Target, protein UXT homolog from Neodiprion (possibly a single domain of it): MDPFIAKKVVQFETYVNEVLREDLRKLESKLNEKNLETAEYLQLKSTISTLQSMPSEANNGFKTKLDIGNNFYVQAVIEDSSMVLLDVGLGHFVEFTLDEAVVVINLRLKLLDRQVKNLREESAKTKAHIKLILMSIMELQGMK

Starting nanobody (VHH): EVQLVESGGGLVQAGGSLRLSCVASGIDIDDIFMAWYRQPPGNERDWVATIFLPLTVYADSVKGRFTVSRDNAKNTLYLQMNSLEPEDTATYYCWDEDNDIWGQGTLVTVSS

The site had two parts. Target strands and a loop presented Val88, Gly89, Leu90, His92, Val94 and Phe96, while a nearby helix presented Val104, Leu107 and Leu111 alongside the positively charged Arg108 and Arg114. The nanobody met them with all three CDR loops and with framework residues Tyr37, Trp47 and Trp102. Numbering is sequential along each chain and follows no antibody scheme. None of these binders was made or assayed, so all structures and binding effects are predictions.

The starting design served as the running best for the first mutant, which combined L55W and W95F. Binder Leu55 in CDR2 had rested on target Phe96, and Trp95 in CDR3 on target Leu90. Predicted binding was much weaker, and no reliable pose emerged. Crowding at position 55 or reduced coverage of Leu90 could have been responsible.

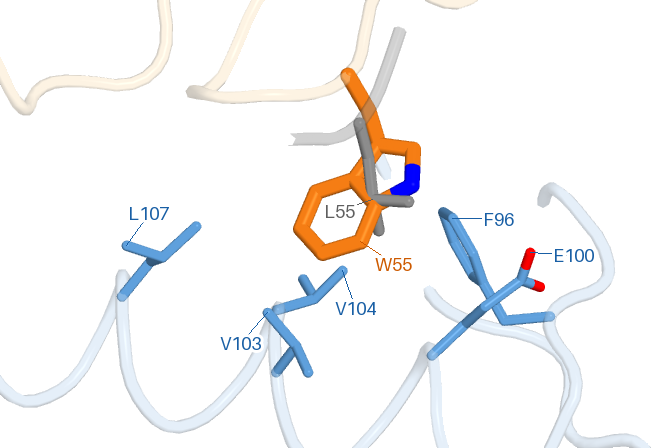
L55W near target Phe96, Val104 and Leu107, with the old side chain gray, the new one orange and target residues blue. In every panel, a dashed line is a polar contact in that particular model; a bond that most other predictions lack is treated as absent in the text.

The next pair was F33R and T50Y. In CDR1, Phe33 had lain against target Leu107 and Arg108, while Thr50 in CDR2 had hydrogen-bonded to the backbone of target Val88. The pair was predicted to destabilize the complex greatly, leaving its geometry uncertain. Possible causes were a positive charge beside Arg108 and a large ring in place of a small hydrogen-bonding group.

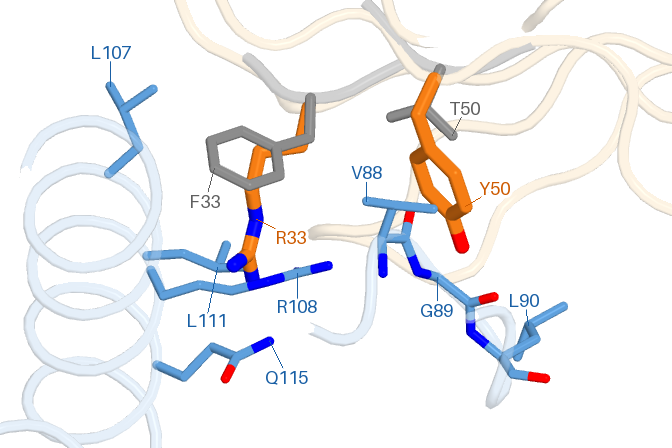
F33R and T50Y, overlaid on the earlier pose, with target Val88, Leu107 and Arg108.

Another mutant joined F33L, at the same helix contact, with V57L in CDR2, where valine had touched target Val88, Val94 and Phe96. Predicted binding weakened, and the nanobody could not be placed with confidence. Both positions stayed hydrophobic, so shape may have mattered at either one.

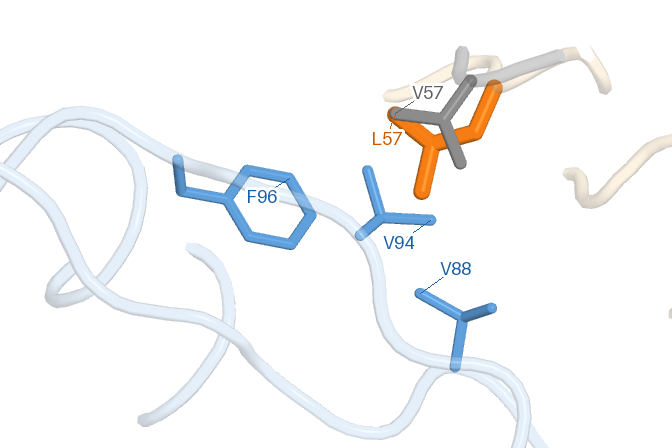
V57L beside target Val88, Val94 and Phe96.

E97R reversed a charge in CDR3, where Glu97 had formed a salt bridge with target Arg108 and touched Leu111. It was predicted to destabilize the complex. No dependable pose was found, but exchanging attraction to Arg108 for repulsion was a likely cause.

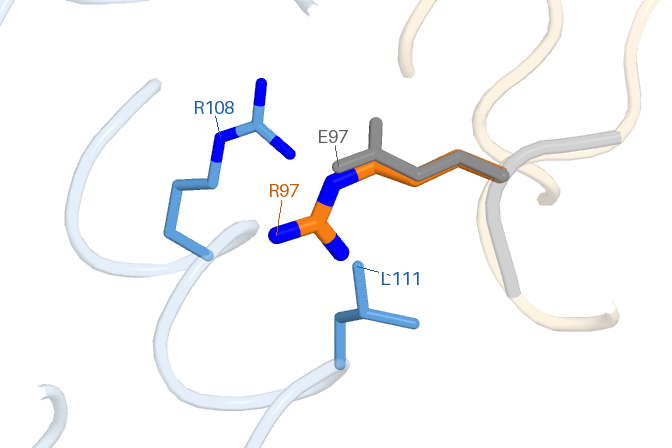
E97R, overlaid on the earlier pose, with target Arg108 and Leu111.

F33M placed a flexible chain where the ring had met target Leu107 and Arg108. Predicted binding was essentially unchanged, and the starting design was retained. Methionine kept both contacts, suggesting that a ring was not required, although binder Thr50 and Val57 lost their hold on target Val88.

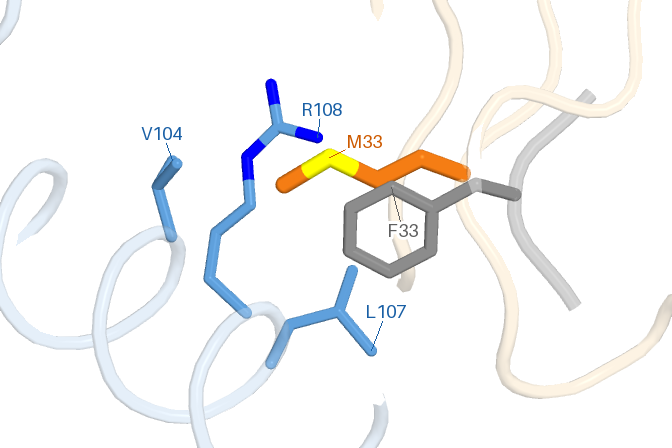
F33M with target Val104, Leu107 and Arg108.

F52Q made a CDR2 position polar. Phe52 had spanned target Val88, Phe96, Val104 and Leu107. The predicted stability of the complex hardly moved, and the replacement was set aside. Glutamine only grazed the target, but binder Phe33 moved from Arg108 to Leu111 and Arg114, and the backbone of binder Asp31 bonded to Arg114. These gains may have offset the lost packing.

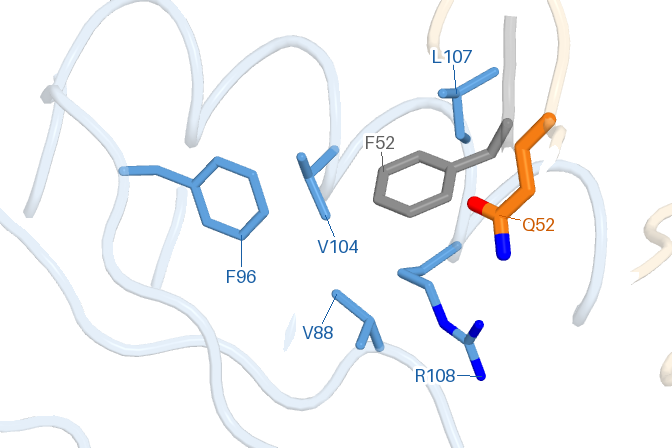
F52Q among target Val88, Phe96, Val104, Leu107 and Arg108.

F33Q and F52L together removed both of those rings, one from target Leu107 and Arg108 and the other from the patch between strands and helix. This mutant was predicted to stabilize the complex and became the running best. The pose shifted: Gln33 hydrogen-bonded to Arg108, and Leu52 met Val104 and Arg108. Binder Pro54 and Leu55 reached target Leu107, and the Asp31 backbone bonded to target Gln115, while binder Asp98 left Leu111 and Arg114. The smaller side chains probably allowed a different fit along the helix, though neither could be credited alone.

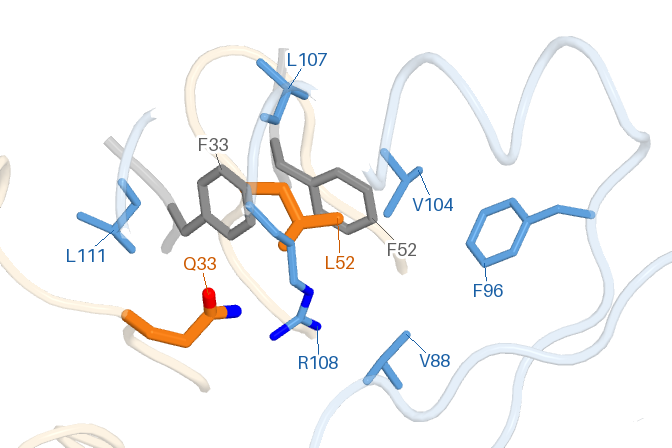
F33Q and F52L with target Val104, Leu107, Arg108 and Leu111.

On this new background, I32P altered a CDR1 residue that had only brushed target Leu111 and Gln115. Predicted binding was weaker. Proline made no lasting contact. Binder Asp98 regained its old partners, but the Asp31 bond to Gln115 and some CDR2 packing disappeared. Proline restricts the backbone and may have reshaped the loop.

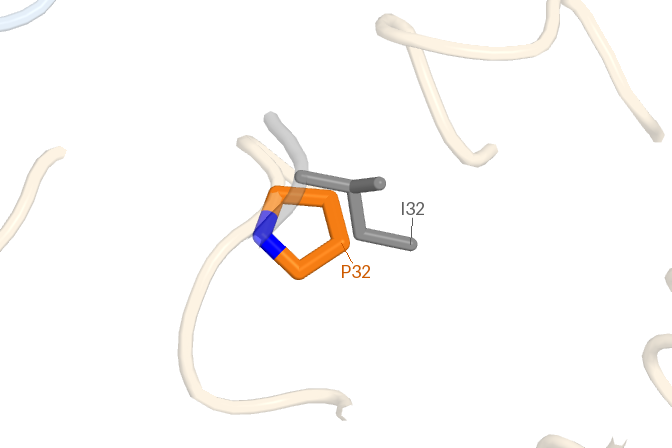
I32P, with the old binder overlaid on the new pose and no target residue near enough to show.

D30S and Q33R came next, both in CDR1. Asp30 had lightly touched target Leu111 and Arg114, and Gln33 had bonded to Arg108. A large loss of stability was predicted, with no trustworthy pose. Both replacements made the loop more positive, which probably suited the arginine-bearing helix poorly.

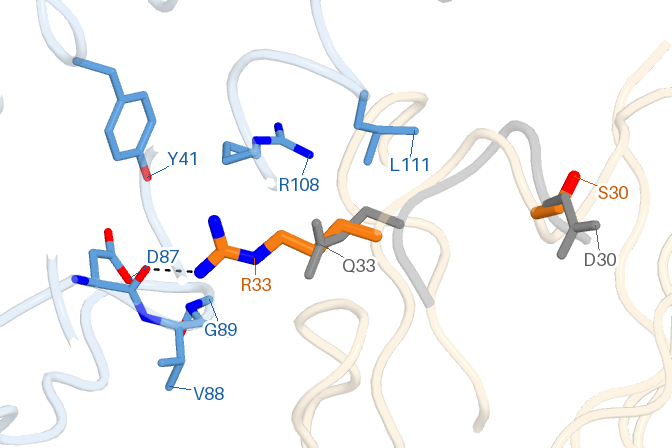
D30S and Q33R with target residues including Val88, Arg108 and Leu111.

L55Y enlarged the CDR2 leucine that now lay on target Leu107. The mutant was predicted to bind more weakly. Tyrosine settled instead on target Glu100, Val103 and Val104, while binder Leu52, Pro54 and Asp31 each lost a helix contact. Accommodating the ring apparently displaced its neighbors.

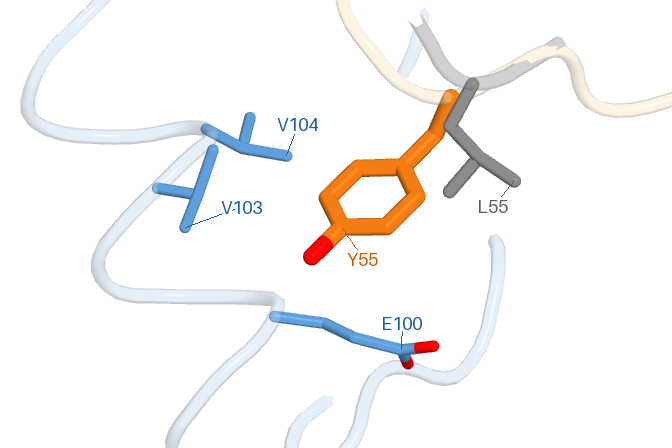
L55Y with target Glu100, Val103 and Val104, the old binder overlaid on the new pose.

L52F restored phenylalanine where leucine had touched target Val104 and Arg108, and the accompanying L55V shortened the side chain on Leu107. Together they were predicted to destabilize the complex severely, and the binding mode was unresolved. The ring may have fitted the shifted pose badly, or valine may have fallen short of the helix.

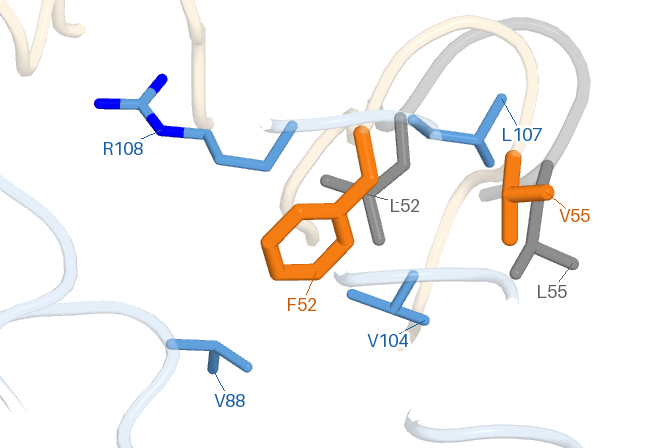
L52F and L55V with target Val88, Val104, Leu107 and Arg108.

D31M removed a CDR1 charge. Asp31 had formed a salt bridge with target Arg114 in addition to its backbone bond to Gln115. Predicted binding declined. Methionine lay against Arg114 but made neither polar interaction, and binder Leu52 and Leu55 lost helix contacts. Packing seemed a poor substitute for the charge pair.

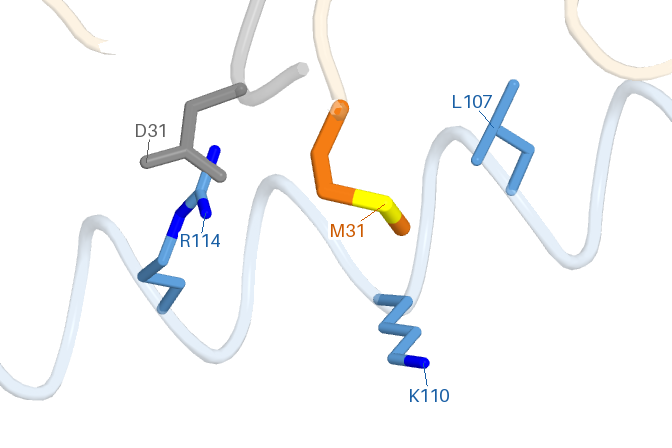
D31M with target Leu107, Lys110 and Arg114, the old binder overlaid on the new pose.

E97R was then tried on the shifted pose, in which Glu97 made only glancing contact with target Gly89 and Arg108. Here it was predicted to stabilize the complex, and the mutant became the running best. Arg97 formed a salt bridge with target Glu37 and lay along Arg108 despite their like charges. Binder Asp98 also paired with Arg108, while Leu52 lost contact with it. The contrast with the earlier E97R mutant probably arose because Glu97 no longer had a salt bridge to lose.

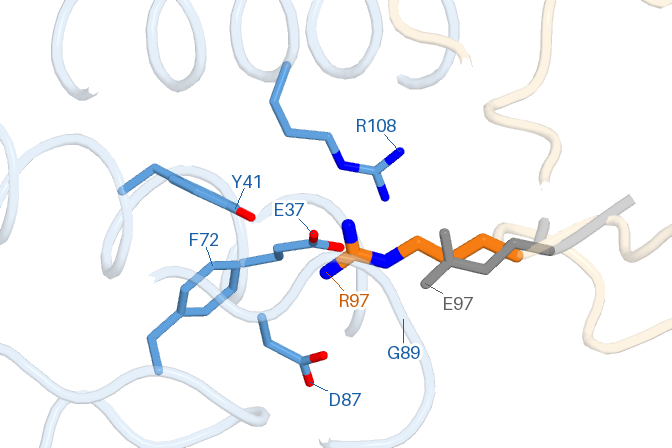
E97R with target Glu37, Tyr41, Asp87 and Arg108.

D30Q neutralized a residue whose backbone now hydrogen-bonded to target Arg114. It left predicted binding about the same and was not kept. Glutamine only skimmed Leu111 and Arg114, suggesting that neither the bond nor the charge at this position contributed much.

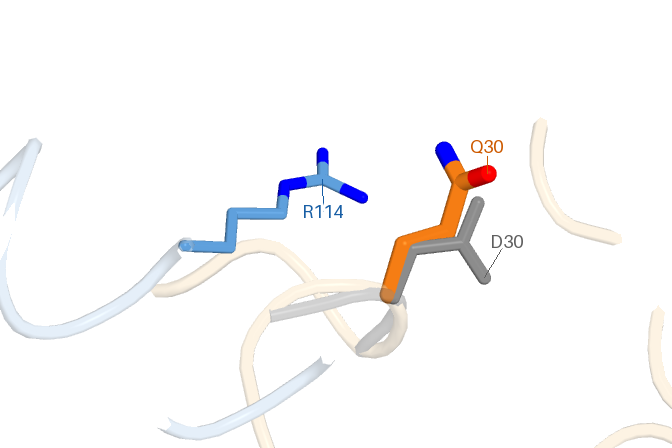
D30Q beside target Arg114.

D31R reversed the charge of the aspartate paired with target Arg114. The predicted complex was less stable. The backbone bond to target Gln115 survived, but two positive side chains now lay together. As with methionine, losing the salt bridge was the likely cost.

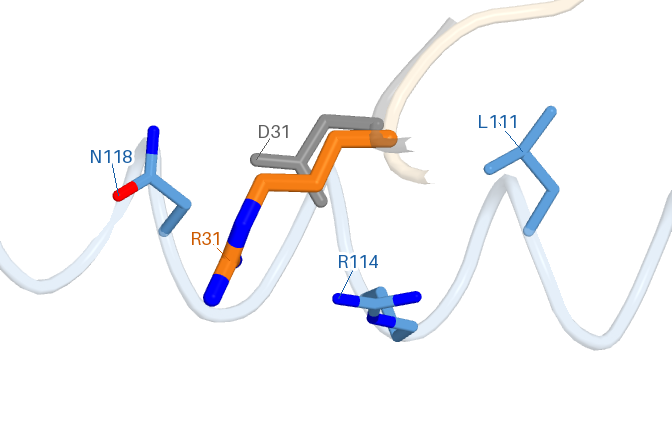
D31R with target Leu111, Arg114 and Asn118.

T50I and L52I put two isoleucines into CDR2. Thr50 had touched target Val88 and bonded to its backbone, while Leu52 had been loosely in contact with Val104 and Leu107. Predicted binding was far weaker. Both isoleucines packed against those partners, but Ile50 had no hydroxyl for the bond. Binder Gln33 and Tyr37 gained bonds to the strands, whereas Asp30 and Asp31 lost theirs to the helix. Either replacement may have tilted CDR1 away.

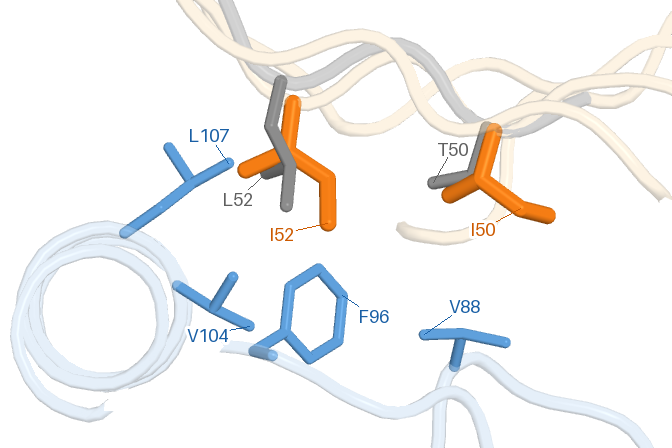
T50I and L52I with target Val88, Phe96, Val104 and Leu107, the old binder overlaid on the new pose.

P54D exchanged the CDR2 proline resting on target Leu107 for a charged residue. Predicted binding strengthened, making this mutant the running best. Aspartate had no persistent partner, but binder Leu52 now packed against target Leu107, Arg108 and Leu111. The benefit was probably indirect, perhaps from a freer loop settling onto the helix.

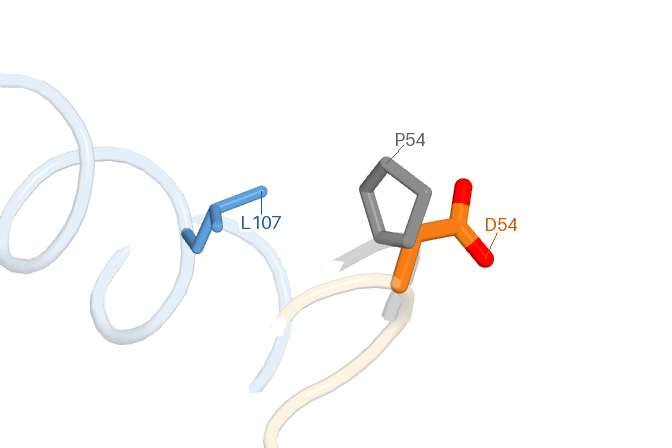
P54D beside target Leu107.

I32Y was combined with D100E. Ile32 had been at the edge of target Leu111 and Gln115, and Asp100 in CDR3 had made no regular contact. No appreciable change in binding was predicted, so neither was carried forward. Tyrosine lay on Gln115, and the glutamate remained unengaged. Binder Asp30 gained a salt bridge with target Arg114, while Arg97 traded Glu37 for the backbone of target Asp87, changes that may have roughly balanced.

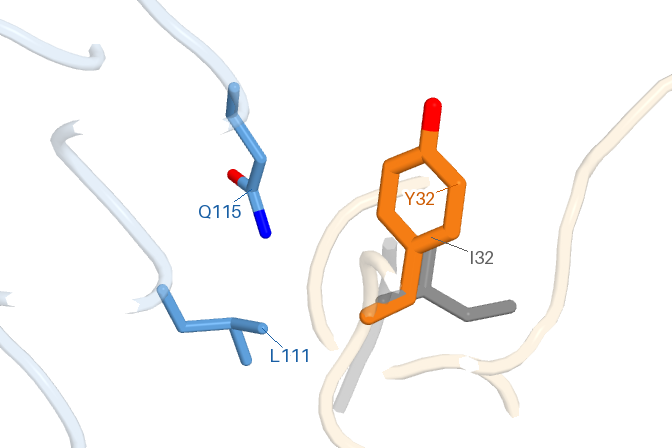
I32Y with target Leu111 and Gln115.

The best design overall carried F33Q, F52L, P54D and E97R. Its interface was modelled with confidence, and its predicted binding was much stronger than that of the start.

Final nanobody: EVQLVESGGGLVQAGGSLRLSCVASGIDIDDIQMAWYRQPPGNERDWVATILLDLTVYADSVKGRFTVSRDNAKNTLYLQMNSLEPEDTATYYCWDRDNDIWGQGTLVTVSS

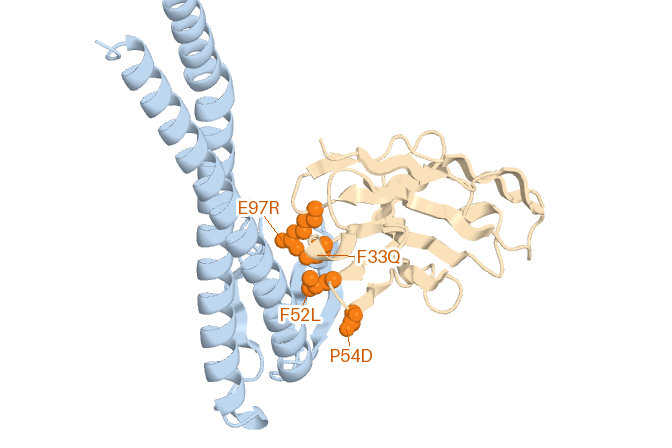
The final complex, with the target pale blue, the binder pale orange and side chains that differ from the start shown as orange spheres.

For this target, the predictions favored hydrophobic packing bordered by matched charges. On the strands and loop, binder Trp47 and Val57 covered the surface around target Val94, while Tyr37, Trp95 and Trp102 gathered on Leu90. Tyr37 and Thr50 supplied hydrogen bonds to the target backbone. On the helix, leucines at binder positions 52, 53 and 55 covered the stripe of target Val104, Leu107 and Leu111, with aspartate preferred to proline at 54. The favored polar partners were binder Asp31 for target Arg114, Gln33 and Asp98 for Arg108 and, in the shifted pose only, Arg97 for Glu37.

The predictions argued against losing the negative charge at binder position 31, placing proline at 32 or putting an aromatic ring at 55. Arginine at 33 and larger residues at 50 also looked unfavorable, although these appeared only alongside other replacements.